The target is a bacterial ferrous iron transporter FeoA-like domain-containing protein.

Target sequence: MSLFEGEKGNCYEVKGLYVEEGITRRLQALGLNDGTVITVLNRKKNGALIIRVRGTRLAIGKHISQGIEVEEKSNEK

Starting nanobody, numbered sequentially along the chain: EVQLVESGGGLVQPGGSLRLSCAASGRTDGLKFLAWFRQAPGQEREFVAGILLRGGRALYADSVRGRFTNSRDNSKNTLYLQMNSLRAEDTAVYYCAAILRSRRFPTISESNFDYWGQGTLVTVSS

The two are predicted to dock like this:
């Protein structure tokens, strides 16, 4: 599933980045790497997601979140 | 053990259309993402378009968005690239490439693709 489909309050494990290479480098530098767990904190009116990565809050635009492949995390690791 | 064979390249005038095909054979059930790259003379190979095989999600480089369309014939394991409103800048050798399902963290950089075709030449010229 893509991160864009993520629900508020849920955790997701990052599985791949299908976004423009410059954006890929930025996301990886901010901690979105293999197996990183992220939490969706909120969704803005314009479709942007507010997420938490390694203790940092990030706003991710719609087109970027549509390119982030994730897997929903159960309550185990 | 996957072979990718491109076809459909040729000479076309500016503003014209062309449809490329990539036939995948071998152990294709292990593929996750099929994509087109292109390389103009003296340039680096660049991503053009791709499709995730589960769900059929298509992704495009900004330079071709709105002009090129990926589609897939699931019954034939064939990826198509419909190229419309062609420009001289689209002249390149077009390559089909694939990412395996086993790749842990795929990105759309060239080094993350496990299989490559030999390419098909597209020339856009008046």
């Amino acid at each position: 599933m893509s991160l864009f489909e993520g629900e508020k309050g849920n955790c997701y494990e990052v599985k791949g980045l299908y976004v423009e290479e410059g954006i890929t480098r930025r996301l990886q530098a901010l901690g979105l790497n293999d197996g990183t767990v992220i939490t969706v904190l909120n969704r803005k009116k314009n479709g942007a997601l507010i997420i938490r990565v390694r203790g940092t809050r990030l706003a991710i635009g719609k087109h970027i979140s549509q390119g982030i492949e994730v897997e929903e995390k159960s309550n185990e690791k | 053990e996957v072979q990718l064979v491109e076809s459909g390249g040729g000479l076309v005038q500016p503003g014209g259309s062309l449809r490329l095909s990539c036939a995948a054979s071998g152990r294709t059930d292990g593929l996750k993402f099929l994509a087109w790259f292109r390389q103009a003379p003296g340039q680096e190979r660049e991503f053009v378009a791709g499709i995730l095989l589960r769900g059929g999600r298509a992704l495009y480089a900004d330079s071709v968005r709105g002009r090129f369309t990926n589609s897939r014939d699931n019954s034939k394991n064939t990826l198509y690239l419909q190229m419309n409103s062609l420009r001289a800048e689209d002249t390149a050798v077009y390559y089909c490439a694939a990412i395996l399902r086993s790749r842990r963290f795929p990105t759309i950089s060239e080094s993350n693709f496990d299989y490559w075709g030999q390419g098909t030449l597209v020339t856009v010229s008046s």

All structures and binding effects described here are model predictions, not experimental findings.

Relative to the starting design, which serves as the first reference, K32W with I108M is predicted to weaken the association with the target. In the reference, K32 in CDR1 only grazes target Y18, while I108 in CDR3 rests against target Y18 and V19. The variant cannot be placed on the target with confidence, so its contacts offer no explanation, and both mutations are dropped.

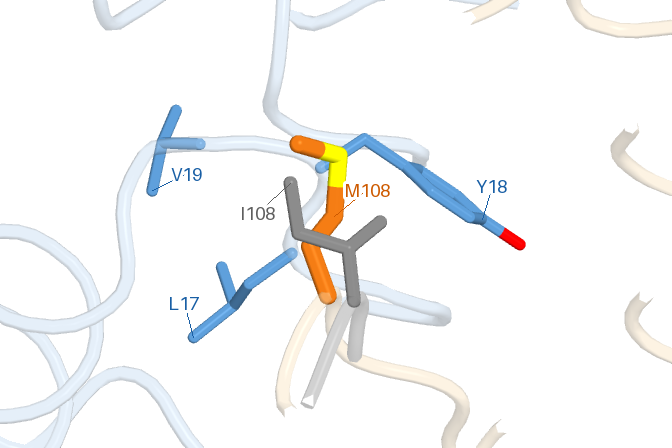
I108M beside target L17, Y18 and V19, with the old side chain in gray, the new one in orange and target residues in blue. Here and below, any dashes link polar atoms that lie close in one sampled model; some don't hold up in repeat predictions, and the text doesn't count them.

Should I108L be adopted, the target is expected to be held much more tightly. Leucine meets the same target residues as isoleucine, Y18 and V19. Elsewhere, binder L59 gains contact with target G67 and binder P106 loses target G16. Moving the branch point away from the backbone may let this hydrophobic side chain settle better, although the contacts hardly account for so large a gain. I108L enters the reference.

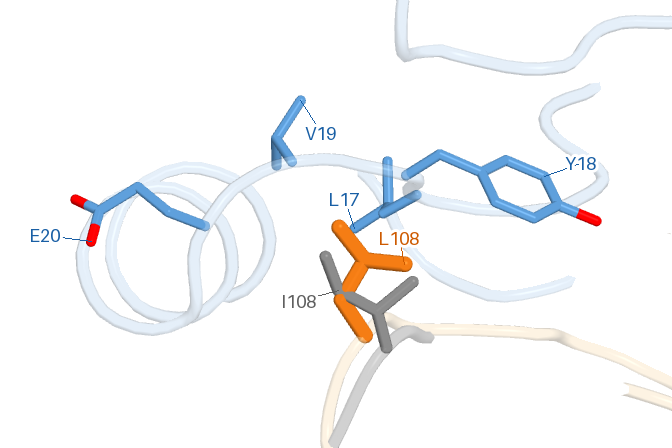
I108L with target L17, Y18, V19 and E20.

Benchmarked against the reference, the variant with P106A and N112H, both in CDR3, ranks higher for predicted binding. P106 touches target Y18 and forms a backbone hydrogen bond with target L17. Alanine keeps that bond and adds one to the backbone of target K15, plausibly because it has the amide hydrogen that proline lacks. Binder R65 also gains a salt bridge with target E20. Position 112 makes no lasting contact in either form, which points toward P106A without isolating it. Both mutations are carried forward.

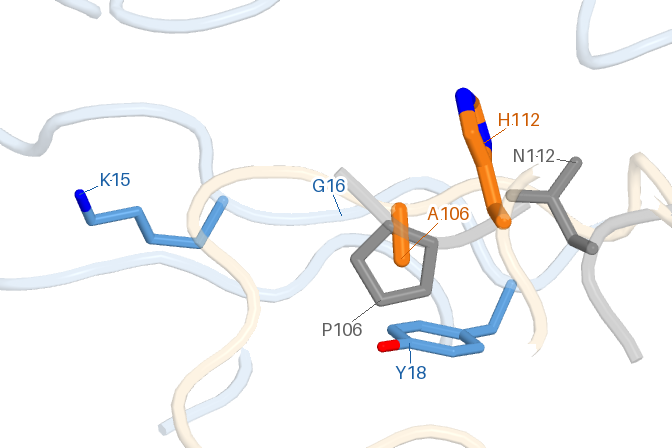
P106A and N112H, with target K15, G16 and Y18.

The predicted consequence of R57L with A106V is weakened binding. R57 in CDR2 hydrogen-bonds to the backbone of target H63 and lies against target Q66 and G67, whereas leucine cannot make that bond and only brushes Q66. V106 retains the backbone pairing and adds contact with target Y18, but the bridge from binder R65 to target E20 disappears. Either mutation could be responsible, and neither is kept.

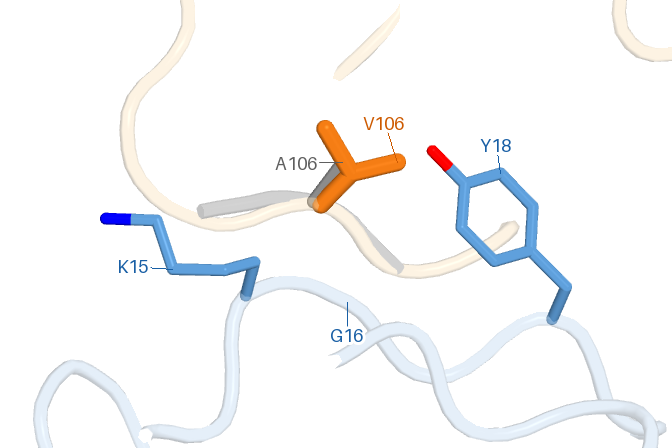
A106V with target K15, G16 and Y18.

Relative to the reference, R104G greatly weakens the modelled association. R104 in CDR3 lies against target D34 and forms a salt bridge with it; glycine leaves only a faint contact with target K15. The cost probably reflects both the missing side chain and a more flexible loop next to the backbone pairing. R104 stays.

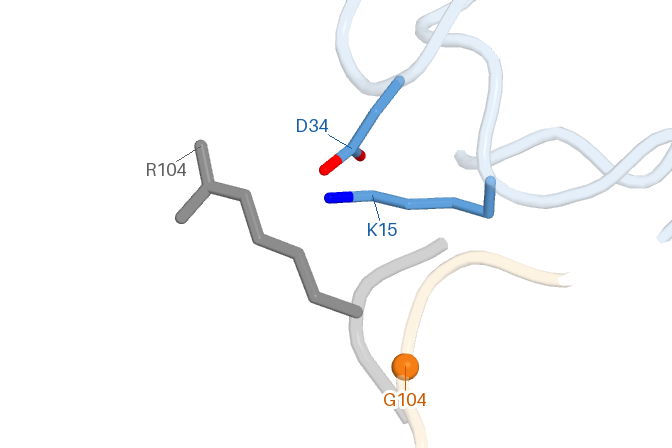
R104G with target K15 and D34.

Should L52R be adopted, the target is predicted to be held about equally tightly. This CDR2 position contacts target Y18 with either residue, presumably because arginine's aliphatic stem can stand in for leucine. Binder R104 loses its salt bridge with target D34 at no evident net cost, suggesting that the bridge alone does not explain the R104G result. The reference keeps L52.

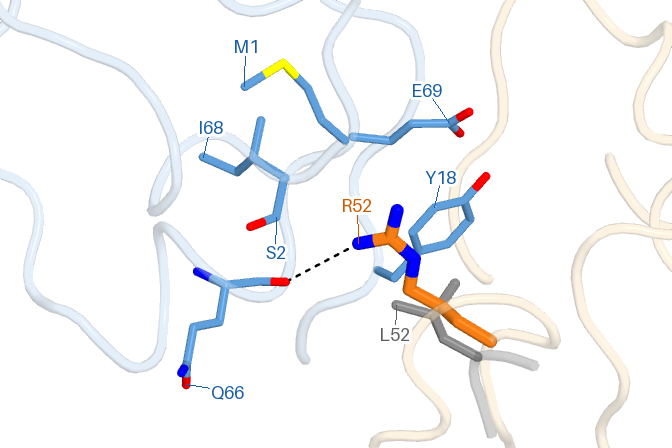
L52R with target M1, S2, Y18, Q66, I68 and E69.

Benchmarked against the reference, the variant pairing L52R with F105I ranks far lower for predicted binding. F105 in CDR3 normally covers a patch formed by target V14, K15, G16, L17, N33 and D34, and the variant yields no reliable pose. Since L52R alone is roughly neutral, F105I is the likely cause, at least in this combination. A branched aliphatic group may fit poorly where a flat ring lies. The pair is discarded.

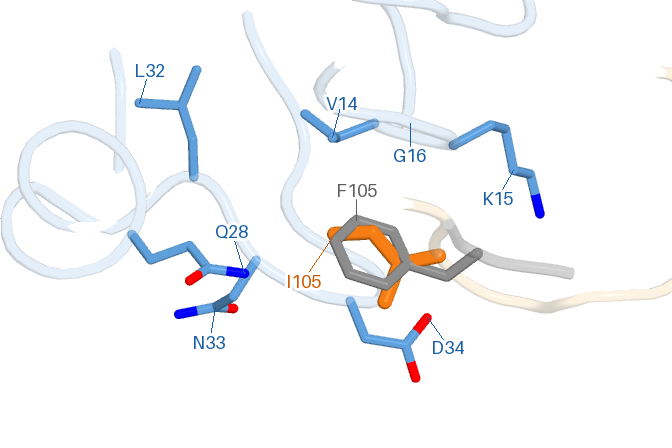
F105I with target V14, K15, G16, Q28, L32, N33 and D34.

For K32V with F105N, the computed consequence is greatly weakened binding. In the current reference, K32 hydrogen-bonds to target Y18 and forms a salt bridge with target E69; valine merely touches Y18. N105 makes hydrogen bonds with the backbone of target K15 and D34 but gives up most of the ring's packing. Those bonds and a new bridge from binder R54 to target E5 apparently cannot compensate. The two losses cannot be separated, and neither mutation is retained.

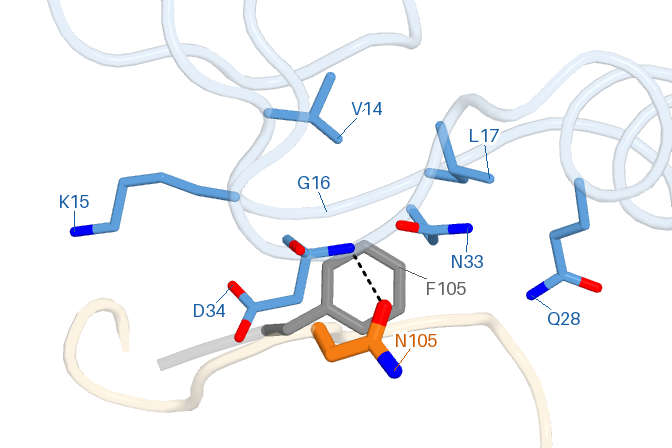
F105N with target V14, K15, G16, L17, Q28, N33 and D34.

Relative to the reference, A106I is predicted to weaken the association sharply. Like valine, isoleucine preserves the backbone bonds to target K15 and L17 and reaches target Y18. Yet binder R57 loses target G67, binder R65 loses its bridge to target E20, and binder R104 no longer lies against target D34. A bulky, beta-branched residue here may shift the whole binder slightly, which would also fit the A106V variant. A106 remains.

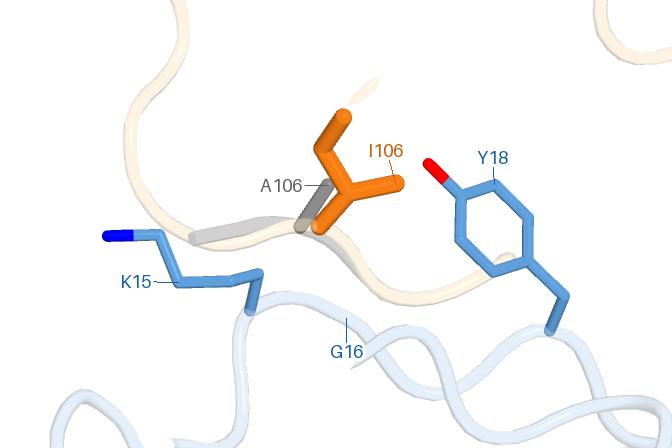
A106I with target K15, G16 and Y18.

Should I99G and T107D be adopted together, the target is expected to be held far more weakly. Both lie in CDR3, where I99 skims target Y18 and T107 sits against target L17 and T24. No dependable complex emerges for the variant. Glycine might loosen the base of the loop, and aspartate might put a charge against nonpolar surface, but neither idea is tested alone. Both mutations are set aside.

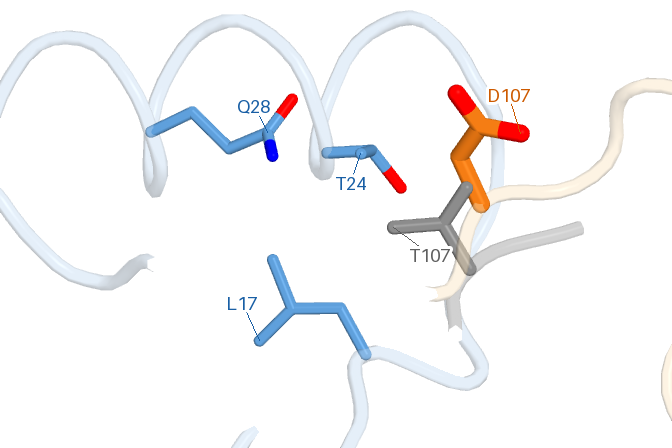
T107D with target L17, T24 and Q28, the variant being overlaid on the reference pose.

Benchmarked against the reference, the L108Q variant ranks about equally for predicted binding. Glutamine trades leucine's contact with target Y18 for hydrogen bonds to target T24 and the backbone of target V19. This site seems to accept a polar side chain that finds partners, so hydrophobicity is not essential. With no clear gain, L108 stays.

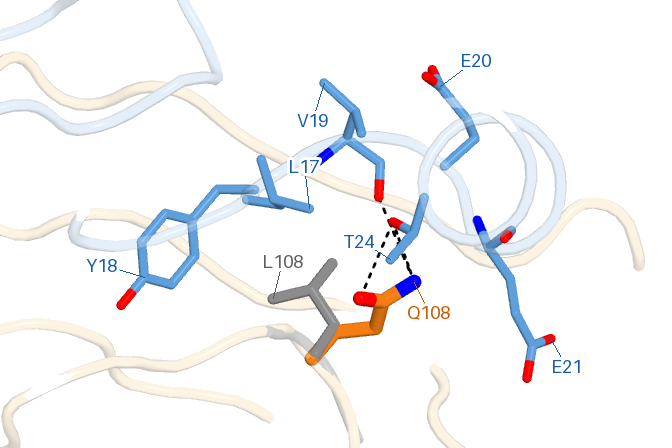
L108Q with target L17, Y18, V19, E20, E21 and T24.

The modelled consequence of F105G is weakened binding. Glycine forms a backbone hydrogen bond with target K15 but leaves the patch under the ring uncovered, and a new bridge from binder R104 to target E13 does not make up the difference. This single mutation supports the inference that the ring's broad packing matters in itself. F105 is retained.

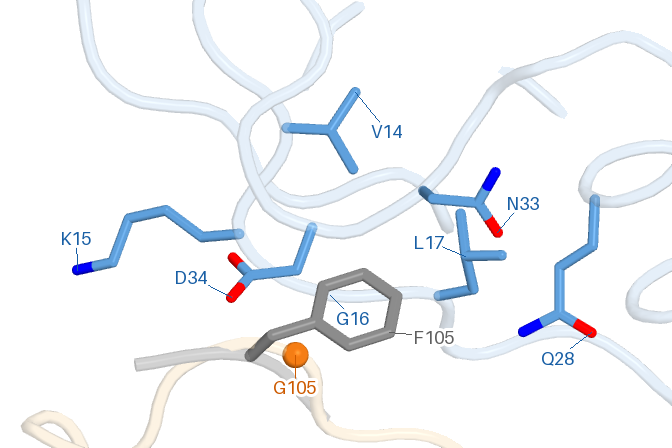
F105G with target V14, K15, G16, L17, Q28, N33 and D34.

Relative to the reference, F33R weakens the predicted association. F33 in CDR1 lies against target Y18, and arginine abandons that contact for a salt bridge with target E69. Ring-to-ring packing appears to be worth more here than another charge pair with a residue that binder K32 already engages. The reference is unchanged.

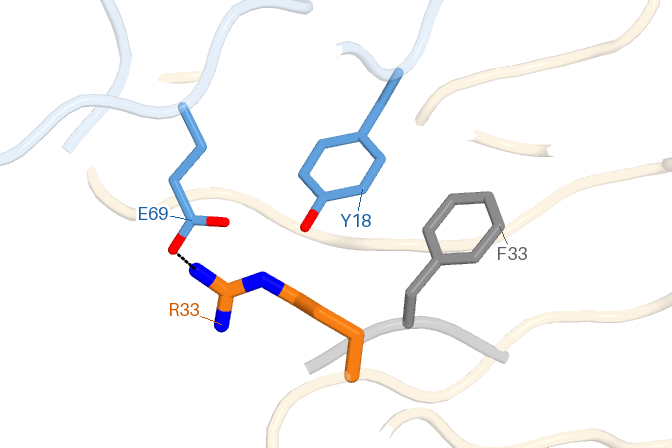
F33R with target Y18 and E69.

Should R57M and L108Y be adopted, the model has the target held much more weakly. M57 gives up arginine's hold on target H63, Q66 and G67 and instead meets target S2, Y18 and E69. Y108 extends across target Y18, V19 and E20, hydrogen-bonding to the backbone of the latter two, while binder R65 loses its bridge to E20. The added contacts may reflect a displaced binder rather than a better fit. Neither mutation can be singled out, and both are dropped.

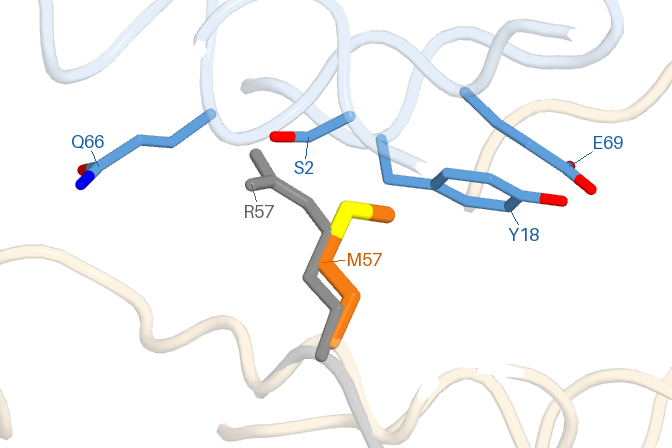
R57M with target S2, Y18, Q66 and E69, the reference binder being overlaid on the variant's pose.

Benchmarked against the reference, the variant with K32R and L59I ranks higher for predicted binding. R32 keeps the salt bridge with target E69 and also lies against it, exchanging lysine's hydrogen bond to target Y18 for one to the backbone of target K15. Arginine's broad guanidinium group may make this possible despite the like charge of K15 nearby. In CDR2, I59 widens leucine's contact with target Y18 to include Q66 and G67. The gain belongs to the pair and comes even though binder R65 loses target E20. Both mutations join the reference.

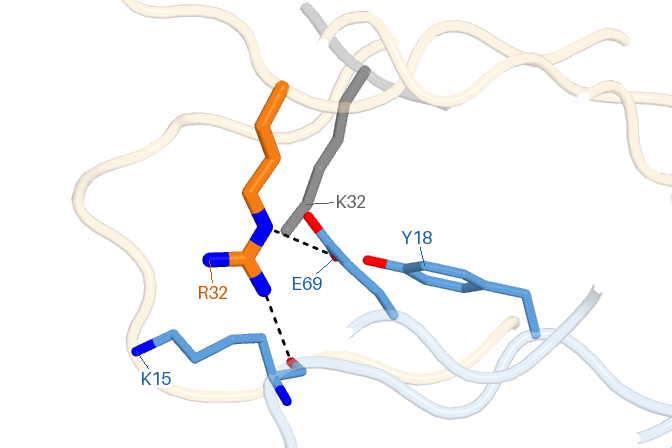
K32R with target K15, Y18 and E69.

The expected consequence of F33Y is weakened binding. Tyrosine still rests on target Y18, and binder R32 gains a hydrogen bond to that residue. However, R32 no longer lies against target E69, and binder L52 and R57 lose target S2. The added hydroxyl may disturb the neighbors without earning a bond of its own. F33 stays.

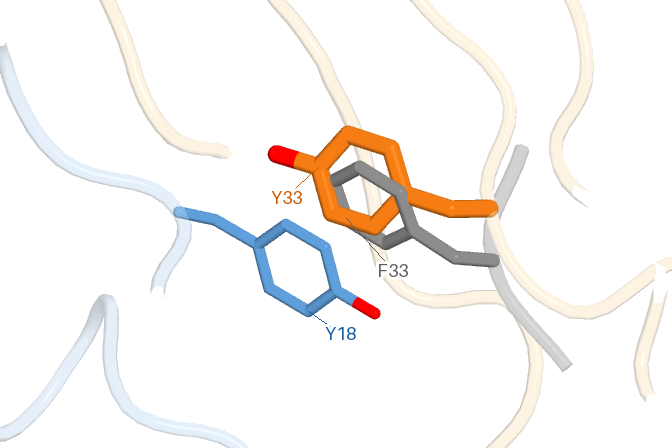
F33Y with target Y18.

Relative to the reference, I59Q is predicted to weaken the association. Glutamine hydrogen-bonds to the backbone of target Q66 but forfeits isoleucine's packing against target Y18, Q66 and G67. Unlike position 108, this site seems to need nonpolar contact more than a hydrogen bond, and I59 is kept.

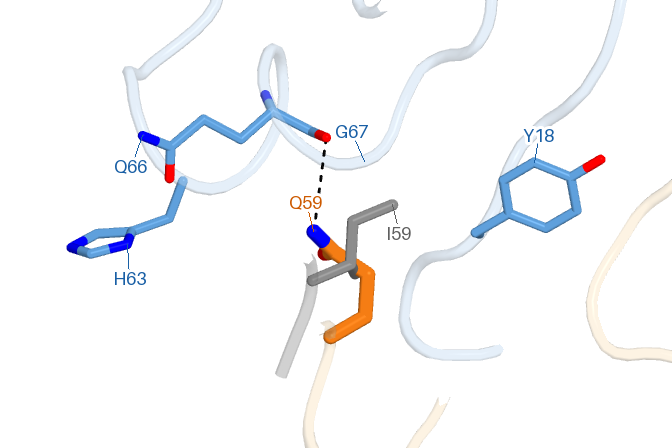
I59Q with target Y18, H63, Q66 and G67.

The best design overall carries K32R, L59I, P106A, I108L and N112H. It has a confidently modelled interface and ranks far above the start for predicted binding.

Final sequence: EVQLVESGGGLVQPGGSLRLSCAASGRTDGLRFLAWFRQAPGQEREFVAGILLRGGRAIYADSVRGRFTNSRDNSKNTLYLQMNSLRAEDTAVYYCAAILRSRRFATLSESHFDYWGQGTLVTVSS

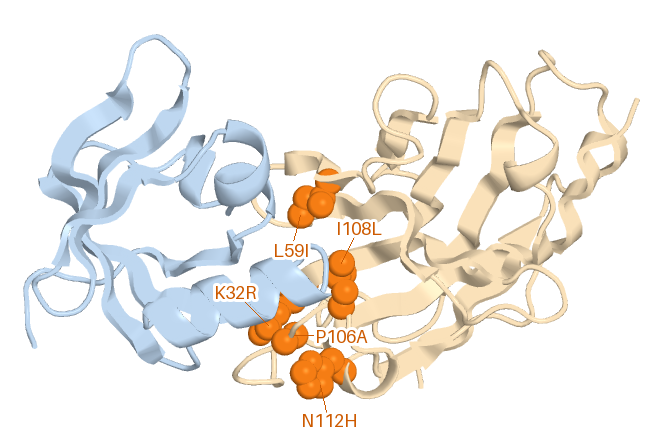
The final complex, with the target in pale blue, the binder in pale orange and side chains that differ from the start as orange spheres.

The predictions favor a binder that surrounds target Y18 with nonpolar side chains, notably F33, L52, I59 and L108. Position 33 does best as phenylalanine and position 59 as an aliphatic residue, while 52 tolerates arginine and 108 prefers leucine or glutamine to isoleucine. In CDR3, the models favor the F105 ring across target V14 to L17, N33 and D34, followed by a small residue at 106 whose backbone pairs with target K15 and L17. Arginines complete the interface: R104 by target D34, R32 by target E69, and R57 by target S2, E5 and Q66, although changes at 32 and 57 are tested only alongside other mutations.

The computed results argue against removing the ring at 105, placing beta-branched bulk at 106 or glycine at 104, and trading the packing at 33 or 59 for a polar bond. Extra contacts alone are a poor guide to predicted binding on this target, especially when they come at the expense of those already in place.